# A helical minibinder on the surface of a Mop domain protein

The starting design is an 86-residue minibinder that lays its second and third helices across the strands and loops of its target, a Mop domain-containing protein.

Target sequence: MKVSARNVFEGIVGSVHSGTVNAEVGIELPSGDKLVAVITLESVKSLQLTPGKPVLALIKAPWVMLMTDASGIRLSARNCLAGKVTSVNAGAVNAEVVVTLPGGTELTAIVTNDAVAELGLAPGVAASAVIKASNIILGVPA

Starting binder sequence: DDDSRSSRERYKEDSEELARELIELLEQVLRIATASDERAARRKRFAARVYKALKNGDFPASQLKILKRILERALEKLKERKKRKQ

Structure prediction before any mutation:
Amino acid sequence: MKVSARNVFEGIVGSVHSGTVNAEVGIELPSGDKLVAVITLESVKSLQLTPGKPVLALIKAPWVMLMTDASGIRLSARNCLAGKVTSVNAGAVNAEVVVTLPGGTELTAIVTNDAVAELGLAPGVAASAVIKASNIILGVPA
Amino acid sequence: DDDSRSSRERYKEDSEELARELIELLEQVLRIATASDERAARRKRFAARVYKALKNGDFPASQLKILKRILERALEKLKERKKRKQ
């Protein structure tokens, strides 16, 4: 599979919690890092997602938000993943920032150069990757 | 010459062989991953969950190939970490 998404993770389904319209799917990565996706019940059924099943998680780099100060604020985003900046590669307007999670999973975010400056993003800086669960696309082998 | 029953039997045999290979990989991961390193401990717990899932269900060859790739990468990283710590 070839996709333009910068974040492609192979893992397994850890849990499936179905609501009325959507389901919350927990994804466990081999690093021990975890992701939460929210997809339609139709997608859970069509992809036959059950605990233990191998799954791909796809996340576009612009959909990864970075945060450096989480104190005093609780977010509705289901993925607020504390990590450490390991690289910053600035372009003309935007920068590619890699945040490494405790298990070693590398998440790539694309943010503005102004955000890099404002948040003080540099290698070694603590930062959280914030990802809306509905922005994670799940895939299974055909 | 094409026998759909024979093709189905070959596919099932390939899945069983993949499952055996996967179990061997899981055993290697569990053996090499010690609890002395938090990242190694995380990979050991992941391997244990895959092991449990394999024992409780049937997986087609396409899924087993993905799990095998995942565990091969995990084993490679564990070997690299063990080498660096020595």

On binder helix 2, F46 rests against target I12, L29 and P30, while R39, R42 and R49 reach target P102, D33 and E28, respectively. Helix 3 covers target P54 and P141, and its R69 and R73 form salt bridges with target E10.

All structures here are modeled, and every binding outcome is a prediction computed from them, not a measurement. Each step makes one or more replacements in the parent, the best binder so far, and is compared with it.

## The contact faces of helices 2 and 3

Step 1. Binder R39 hydrogen-bonds to the backbone of target P102 and touches G103, while binder Q63 lies against target K53, P54 and P141. What does R39H+Q63T do?

Prediction: The pair is computed to be unfavorable, and the parent stays. The variant cannot be placed reliably on the target. Both new side chains are shorter and may fall short of the old partners, but their effects cannot be separated.

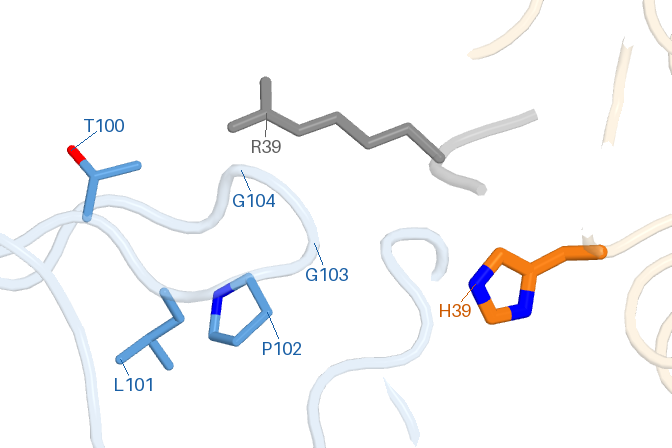
R39H laid onto the parent's pose near target P102 and G103, with the old side chain gray, the new one orange and target residues blue. Only one of the repeated predictions is pictured each time, with dashes for its possible hydrogen bonds; the description keeps to bonds found in a majority of the models.

Step 2. Binder F46 covers target I12, L29 and P30, and binder S62 meets target P141. How does F46S+S62A fare?

Prediction: It is predicted to be neutral and is not kept. Binder S46 hydrogen-bonds to target E28, and A62 only grazes target P141 and A142. The new polar contact may offset some lost packing, or one replacement may mask the other.

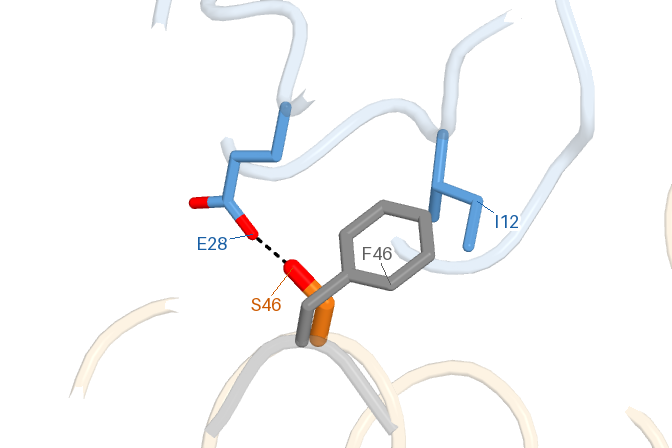
F46S with target I12 and E28, the parent laid onto the new pose.

Step 3. Binder R42 forms a salt bridge with target D33 and leans on S31 and G32; binder Q63 contacts target K53, P54 and P141. What follows from R42I+Q63M?

Prediction: Predicted binding is much weaker, and the model finds no dependable arrangement. Isoleucine cannot make the salt bridge, a plausible cost, though the methionine may also contribute.

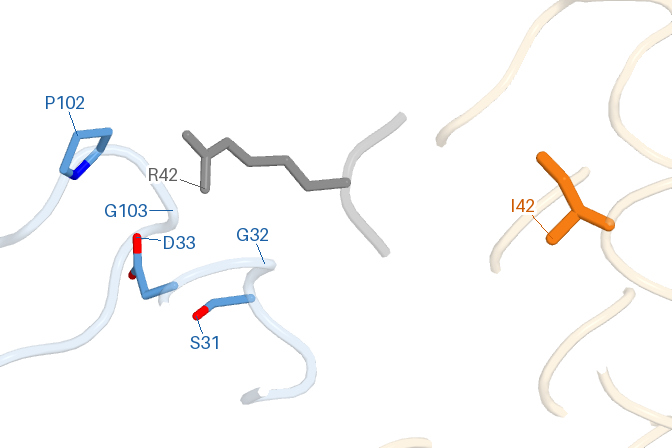
R42I laid onto the parent's pose beside target S31, G32 and D33.

Step 4. Binder V50 only brushes target I12. What is the effect of V50I?

Prediction: The result is a predicted loss. Binder I50 does pack against target I12, but binder F59 loses its contact with target P54. The extra bulk may disturb the fit nearby.

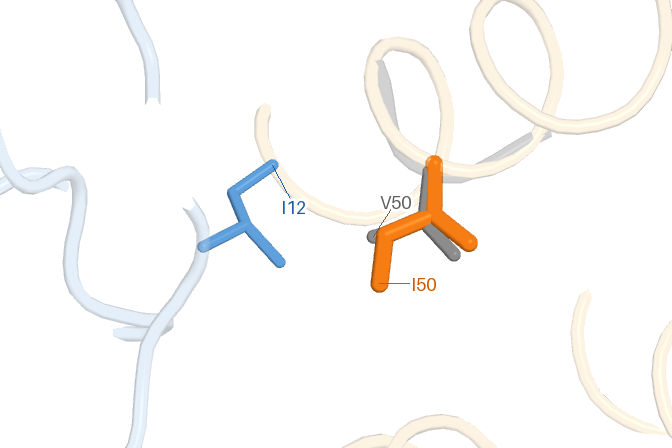
V50I beside target I12.

Step 5. On binder helix 3, Q63 sits against target K53, P54 and P141, and I70 against target E10, G11 and P30. What about Q63W+I70R?

Prediction: This variant is expected to be a weaker binder. Its placement is too uncertain to give contacts. A bulky ring, or a charge at a formerly nonpolar position, may keep the helix from seating.

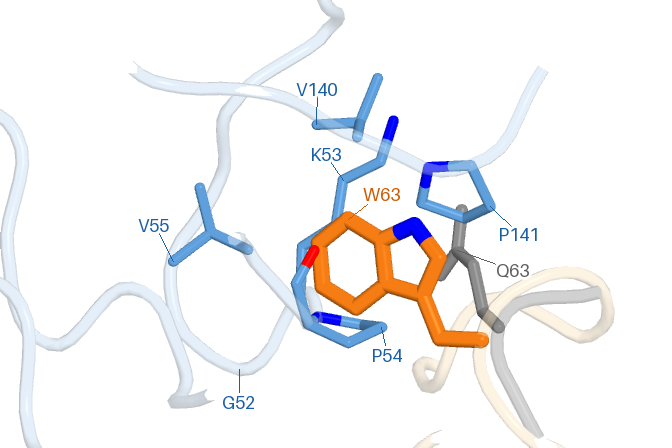
Q63W laid onto the parent's pose near target K53, P54 and P141.

## The binder's loops and the surface around target P54

Step 6. Binder A35, in a loop, has no lasting target contact, and binder A53, on helix 2, just reaches target G52. What happens with A35I+A53Y?

Prediction: The pair is predicted to be beneficial and becomes the parent. Binder Y53 spreads over target I12, P51 and G52, while I35 stays off the target. The ring probably covers surface that alanine leaves open, although neither replacement is tested alone. Binder F59 loses target P54 here too, so that loss need not be decisive.

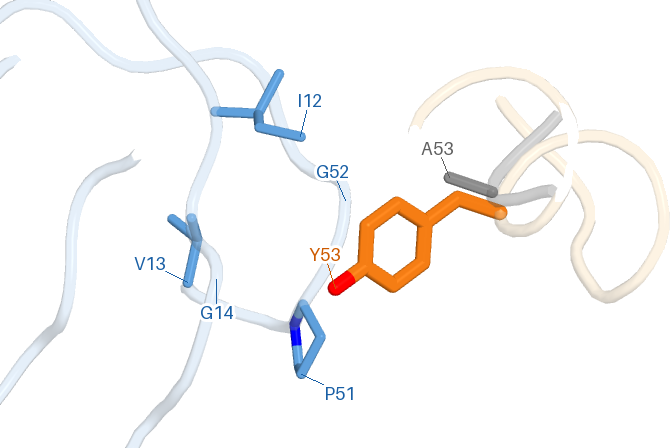
A53Y with target I12, P51 and G52.

Step 7. Binder P60 lies in the loop between helices 2 and 3, without a stable target contact. What does P60T do?

Prediction: It brings a large predicted gain and is carried forward. T60 makes no stable contact either, but binder V50 now packs against target I12, the backbone of binder D58 hydrogen-bonds to target K53, and binder F59 rests on that same lysine. Removing proline's backbone constraint may let the loop settle against the target.

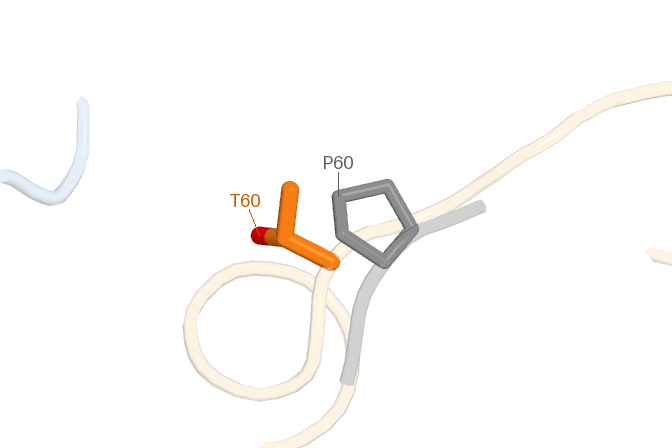
P60T, with no target residue close enough to be drawn.

Step 8. Binder S62 now skims target P141 and A142, and binder I66 lies on target P54 and P141. How does S62A+I66M compare?

Prediction: Predicted binding is stronger, and both replacements join the parent. Binder A62 packs against target P141, while M66 keeps the old partners and adds target E10, V55 and L56. The longer, flexible methionine seems suited to reaching along the target's strands, though alanine may share the credit.

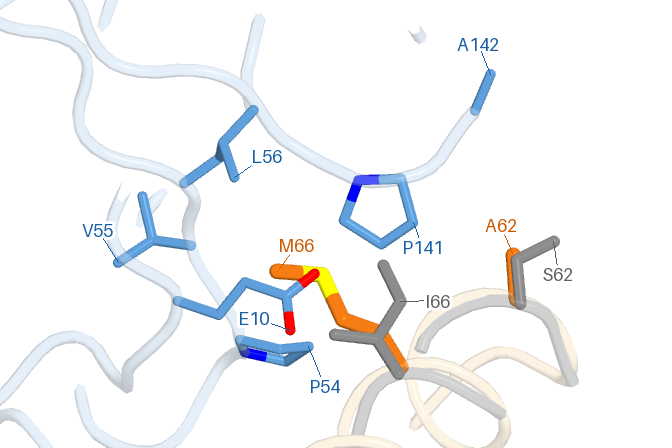
I66M and S62A with target E10, P54, V55, L56 and P141.

## Helix 2 and the patch around target P30

Step 9. Binder R43 lightly touches target P30 and G103, and binder K77, on helix 3, has no regular target partner. What comes of R43Q+K77V?

Prediction: The pair is computed to be strongly unfavorable. Binder Q43 hydrogen-bonds to the backbone of target P30 and meets S31, and V77 grazes target G103. Meanwhile binder R42 loses its hold on target S31 and G103, so glutamine may gain its contacts at its neighbor's expense.

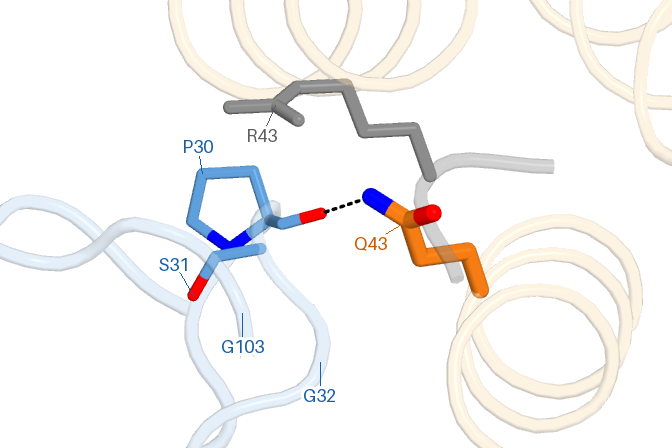
R43Q with target P30, S31, G32 and G103.

Step 10. Binder L22, on helix 1, makes no lasting target contact, whereas binder F46 rests on target I12, L29 and P30. What does L22I+F46S do?

Prediction: It is predicted to be deleterious. Binder I22 stays off the target, S46 hydrogen-bonds to target E28, and binder R39 lets go of target P102 and G103. Losing the ring probably changes how helix 2 sits.

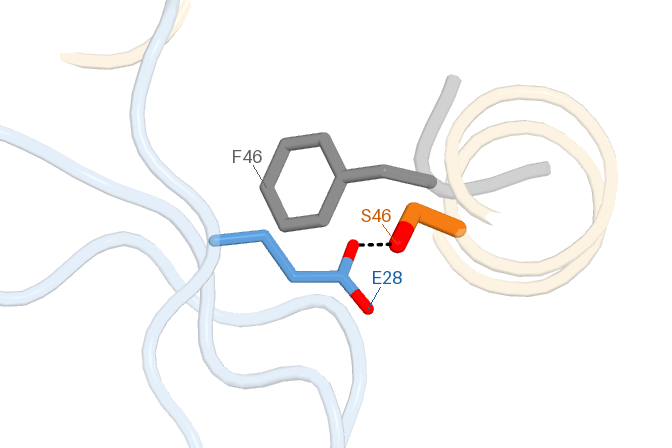
F46S beside target E28, with the parent laid onto the new pose.

Step 11. What does F46S do alone, when the ring lying on target I12, L29 and P30 is the only thing replaced?

Prediction: The predicted loss is large. Serine again bonds to target E28, while binder R39 and R42 lose their hydrogen bonds to the target backbone. In this parent, a small polar side chain apparently cannot stand in for the ring's nonpolar packing. The contacts do not explain why step 10 is milder.

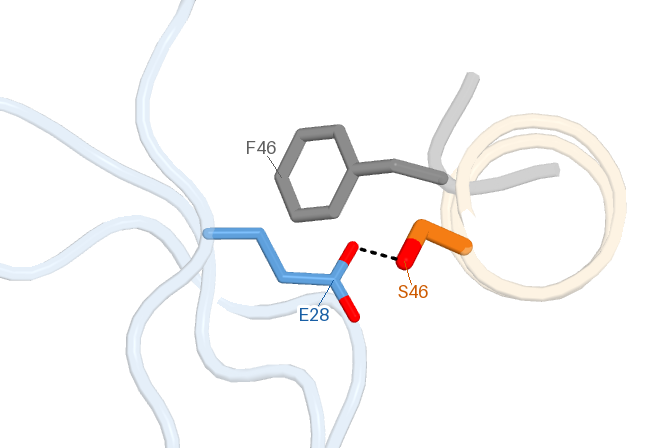
F46S and target E28, with the parent superimposed on the variant's pose.

Step 12. Binder R43 brushes target P30 and G103, a helical turn from where F46 meets target I12, L29 and P30. How does R43Q+F46S fare?

Prediction: The variant is expected to be a weaker binder. Binder Q43 bonds to the backbone of target P30 and packs along P30 to G32, and S46 bonds to target E28. Binder R39 and R42 again lose their bonds to the target backbone. The penalty is smaller than for F46S alone, perhaps because glutamine restores some packing.

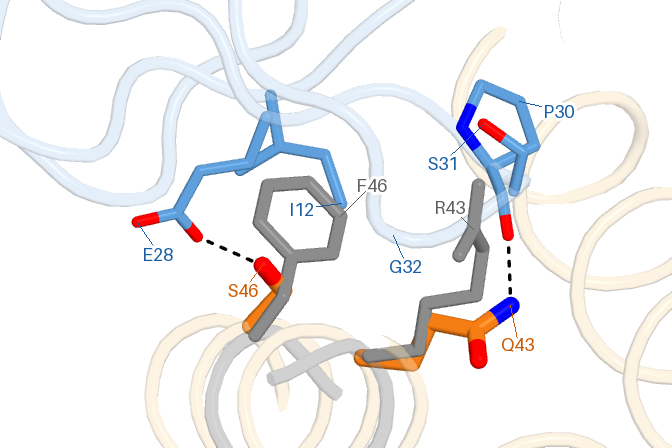
F46S and R43Q near target E28, P30 and S31, with the parent laid onto the new pose.

Step 13. Binder F46 contacts target I12, L29 and P30, and binder M66 spans target E10, P54, V55, L56 and P141. What is the effect of F46I+M66I?

Prediction: Predicted binding is far weaker. The binder shifts, leaving I46 on target I12 and G14, and I66 on only target E10 and P141. Both positions remain hydrophobic, which suggests that shape and reach matter at one or both.

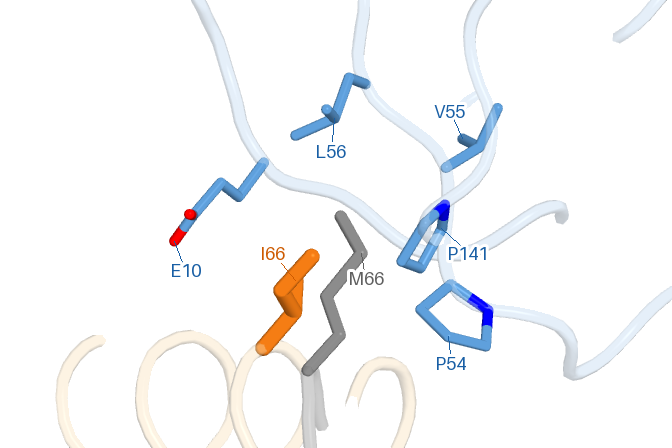
M66I with target E10, P54, V55, L56 and P141.

## Outlying positions and the contacts near target K53

Step 14. Binder K77 has no persistent contact with the target. What does K77V do by itself?

Prediction: It is predicted to be neutral, and the parent stays. V77 finds no steady partner either. This points to R43Q, alone or in combination with K77V, as the likely source of the loss in step 9.

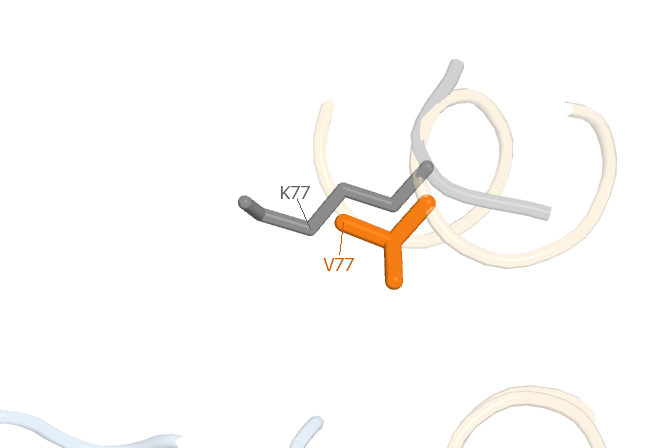
K77V, with no target residue near enough to show.

Step 15. Binder F46 sits on target I12, L29 and P30, and the backbone of binder D58 bonds to target K53. What follows from F46M+D58E?

Prediction: The pair is predicted to be highly deleterious. Binder M46 touches target I12 and E28 but gives up L29 and P30, and E58 keeps no stable target contact. Either loss could be responsible, even though both replacements look chemically mild.

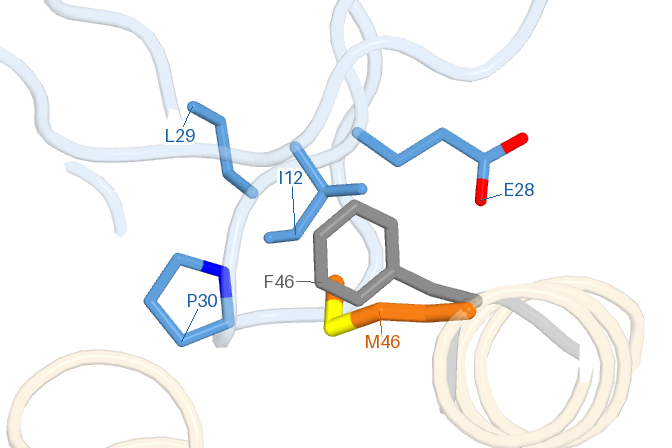
F46M with target I12, E28, L29 and P30, the parent laid onto the new pose.

Step 16. Binder R49 forms a salt bridge with target E28, and binder Q63 lies against target K53, P54 and P141. What about R49F+Q63E?

Prediction: This step gives a large predicted loss. Binder F49 packs against target I12, G14 and E28, and E63 keeps its partners while adding a salt bridge to target K53. However, the bridge to target E28 is gone, and binder Y53 loses target I12. The new ring may compete with the tyrosine while depriving an acidic group of its partner.

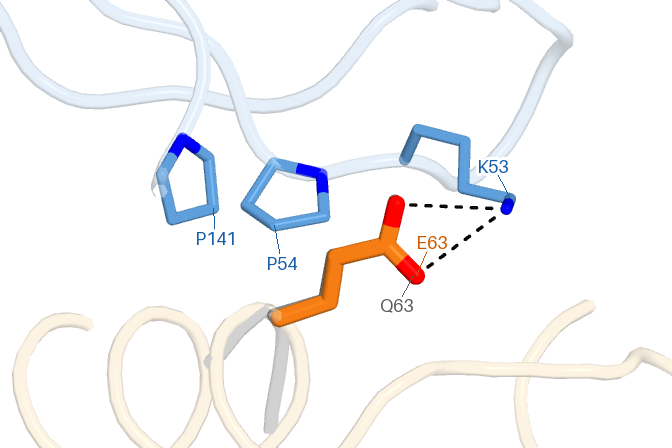
Q63E with target K53, P54 and P141.

Step 17. Binder E17, on helix 1, has no regular target contact. How does the charge reversal E17R fare?

Prediction: Predicted binding is essentially unchanged, and the replacement is not kept. R17 also stays off the target, so its charge probably matters little to the interface.

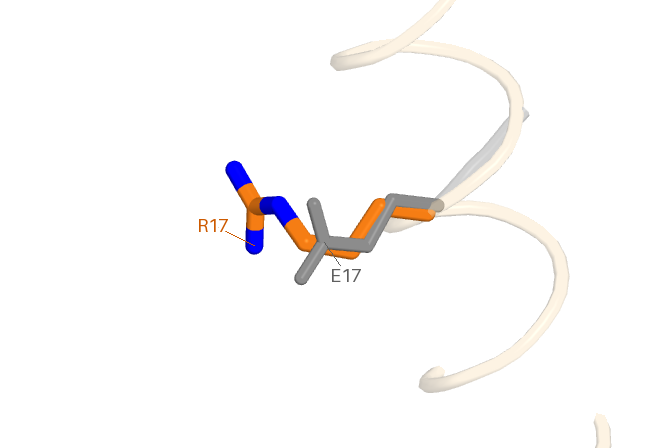
E17R, with no target residue close enough to appear.

Step 18. On binder helix 3, A62 touches target P141 and L67 touches target P54. What does A62W+L67R do?

Prediction: The pair is computed to be very unfavorable, and no trustworthy bound arrangement emerges. Tryptophan may be too large for the space beside target P141, and arginine may place a charge against the nonpolar ring of target P54.

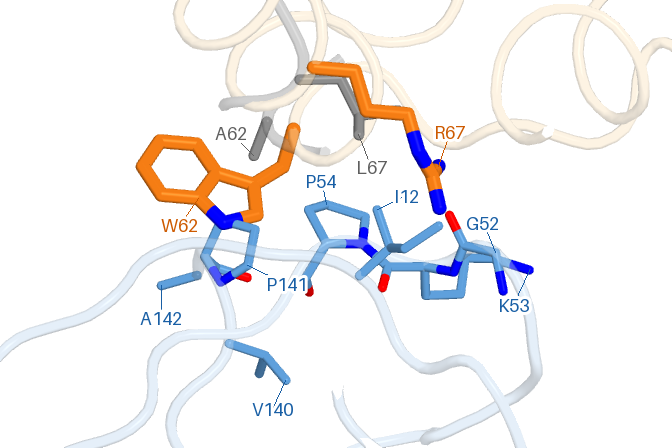
A62W and L67R laid onto the parent's pose near target P54 and P141.

## The interface as a whole

The best design is the parent made in step 8, carrying A35I+A53Y+P60T+S62A+I66M. It is expected to be a much stronger binder than the starting design, and its interface is modeled with confidence.

Final binder sequence: DDDSRSSRERYKEDSEELARELIELLEQVLRIATISDERAARRKRFAARVYKYLKNGDFTAAQLKMLKRILERALEKLKERKKRKQ

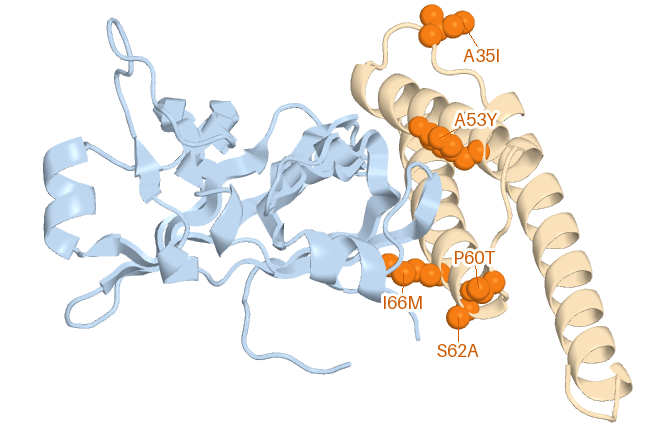
The whole final complex, with the target pale blue, the binder pale orange and the side chains that differ from the start as orange spheres.

On binder helix 2, the predictions favor aromatic side chains around target I12: F46 toward target L29 and P30, and Y53 toward target P51 and G52. On helix 3 they favor a small A62 with a long, flexible M66, alongside the original Q63 and L67, over target P54 and P141. The support for Y53, A62 and M66 comes from paired replacements. Between the helices, threonine is favored over proline at binder position 60, apparently because it helps its neighbors reach target K53.

Around this packing, the favored design keeps binder R42, R49, R69 and R73 paired with the target's acidic D33, E28 and E10, and binder R39 bonded to the backbone of target P102.

The predictions argue against giving up the ring at binder position 46, which is tolerated only in the starting design alongside S62A, and against V50I, at least in the starting design. With less certainty, because the replacements come in pairs, they also disfavor R43Q, nonpolar residues at binder positions 42 and 49, tryptophan at 62 or 63, and arginine at 67 or 70. A new contact is best judged together with the contacts it displaces.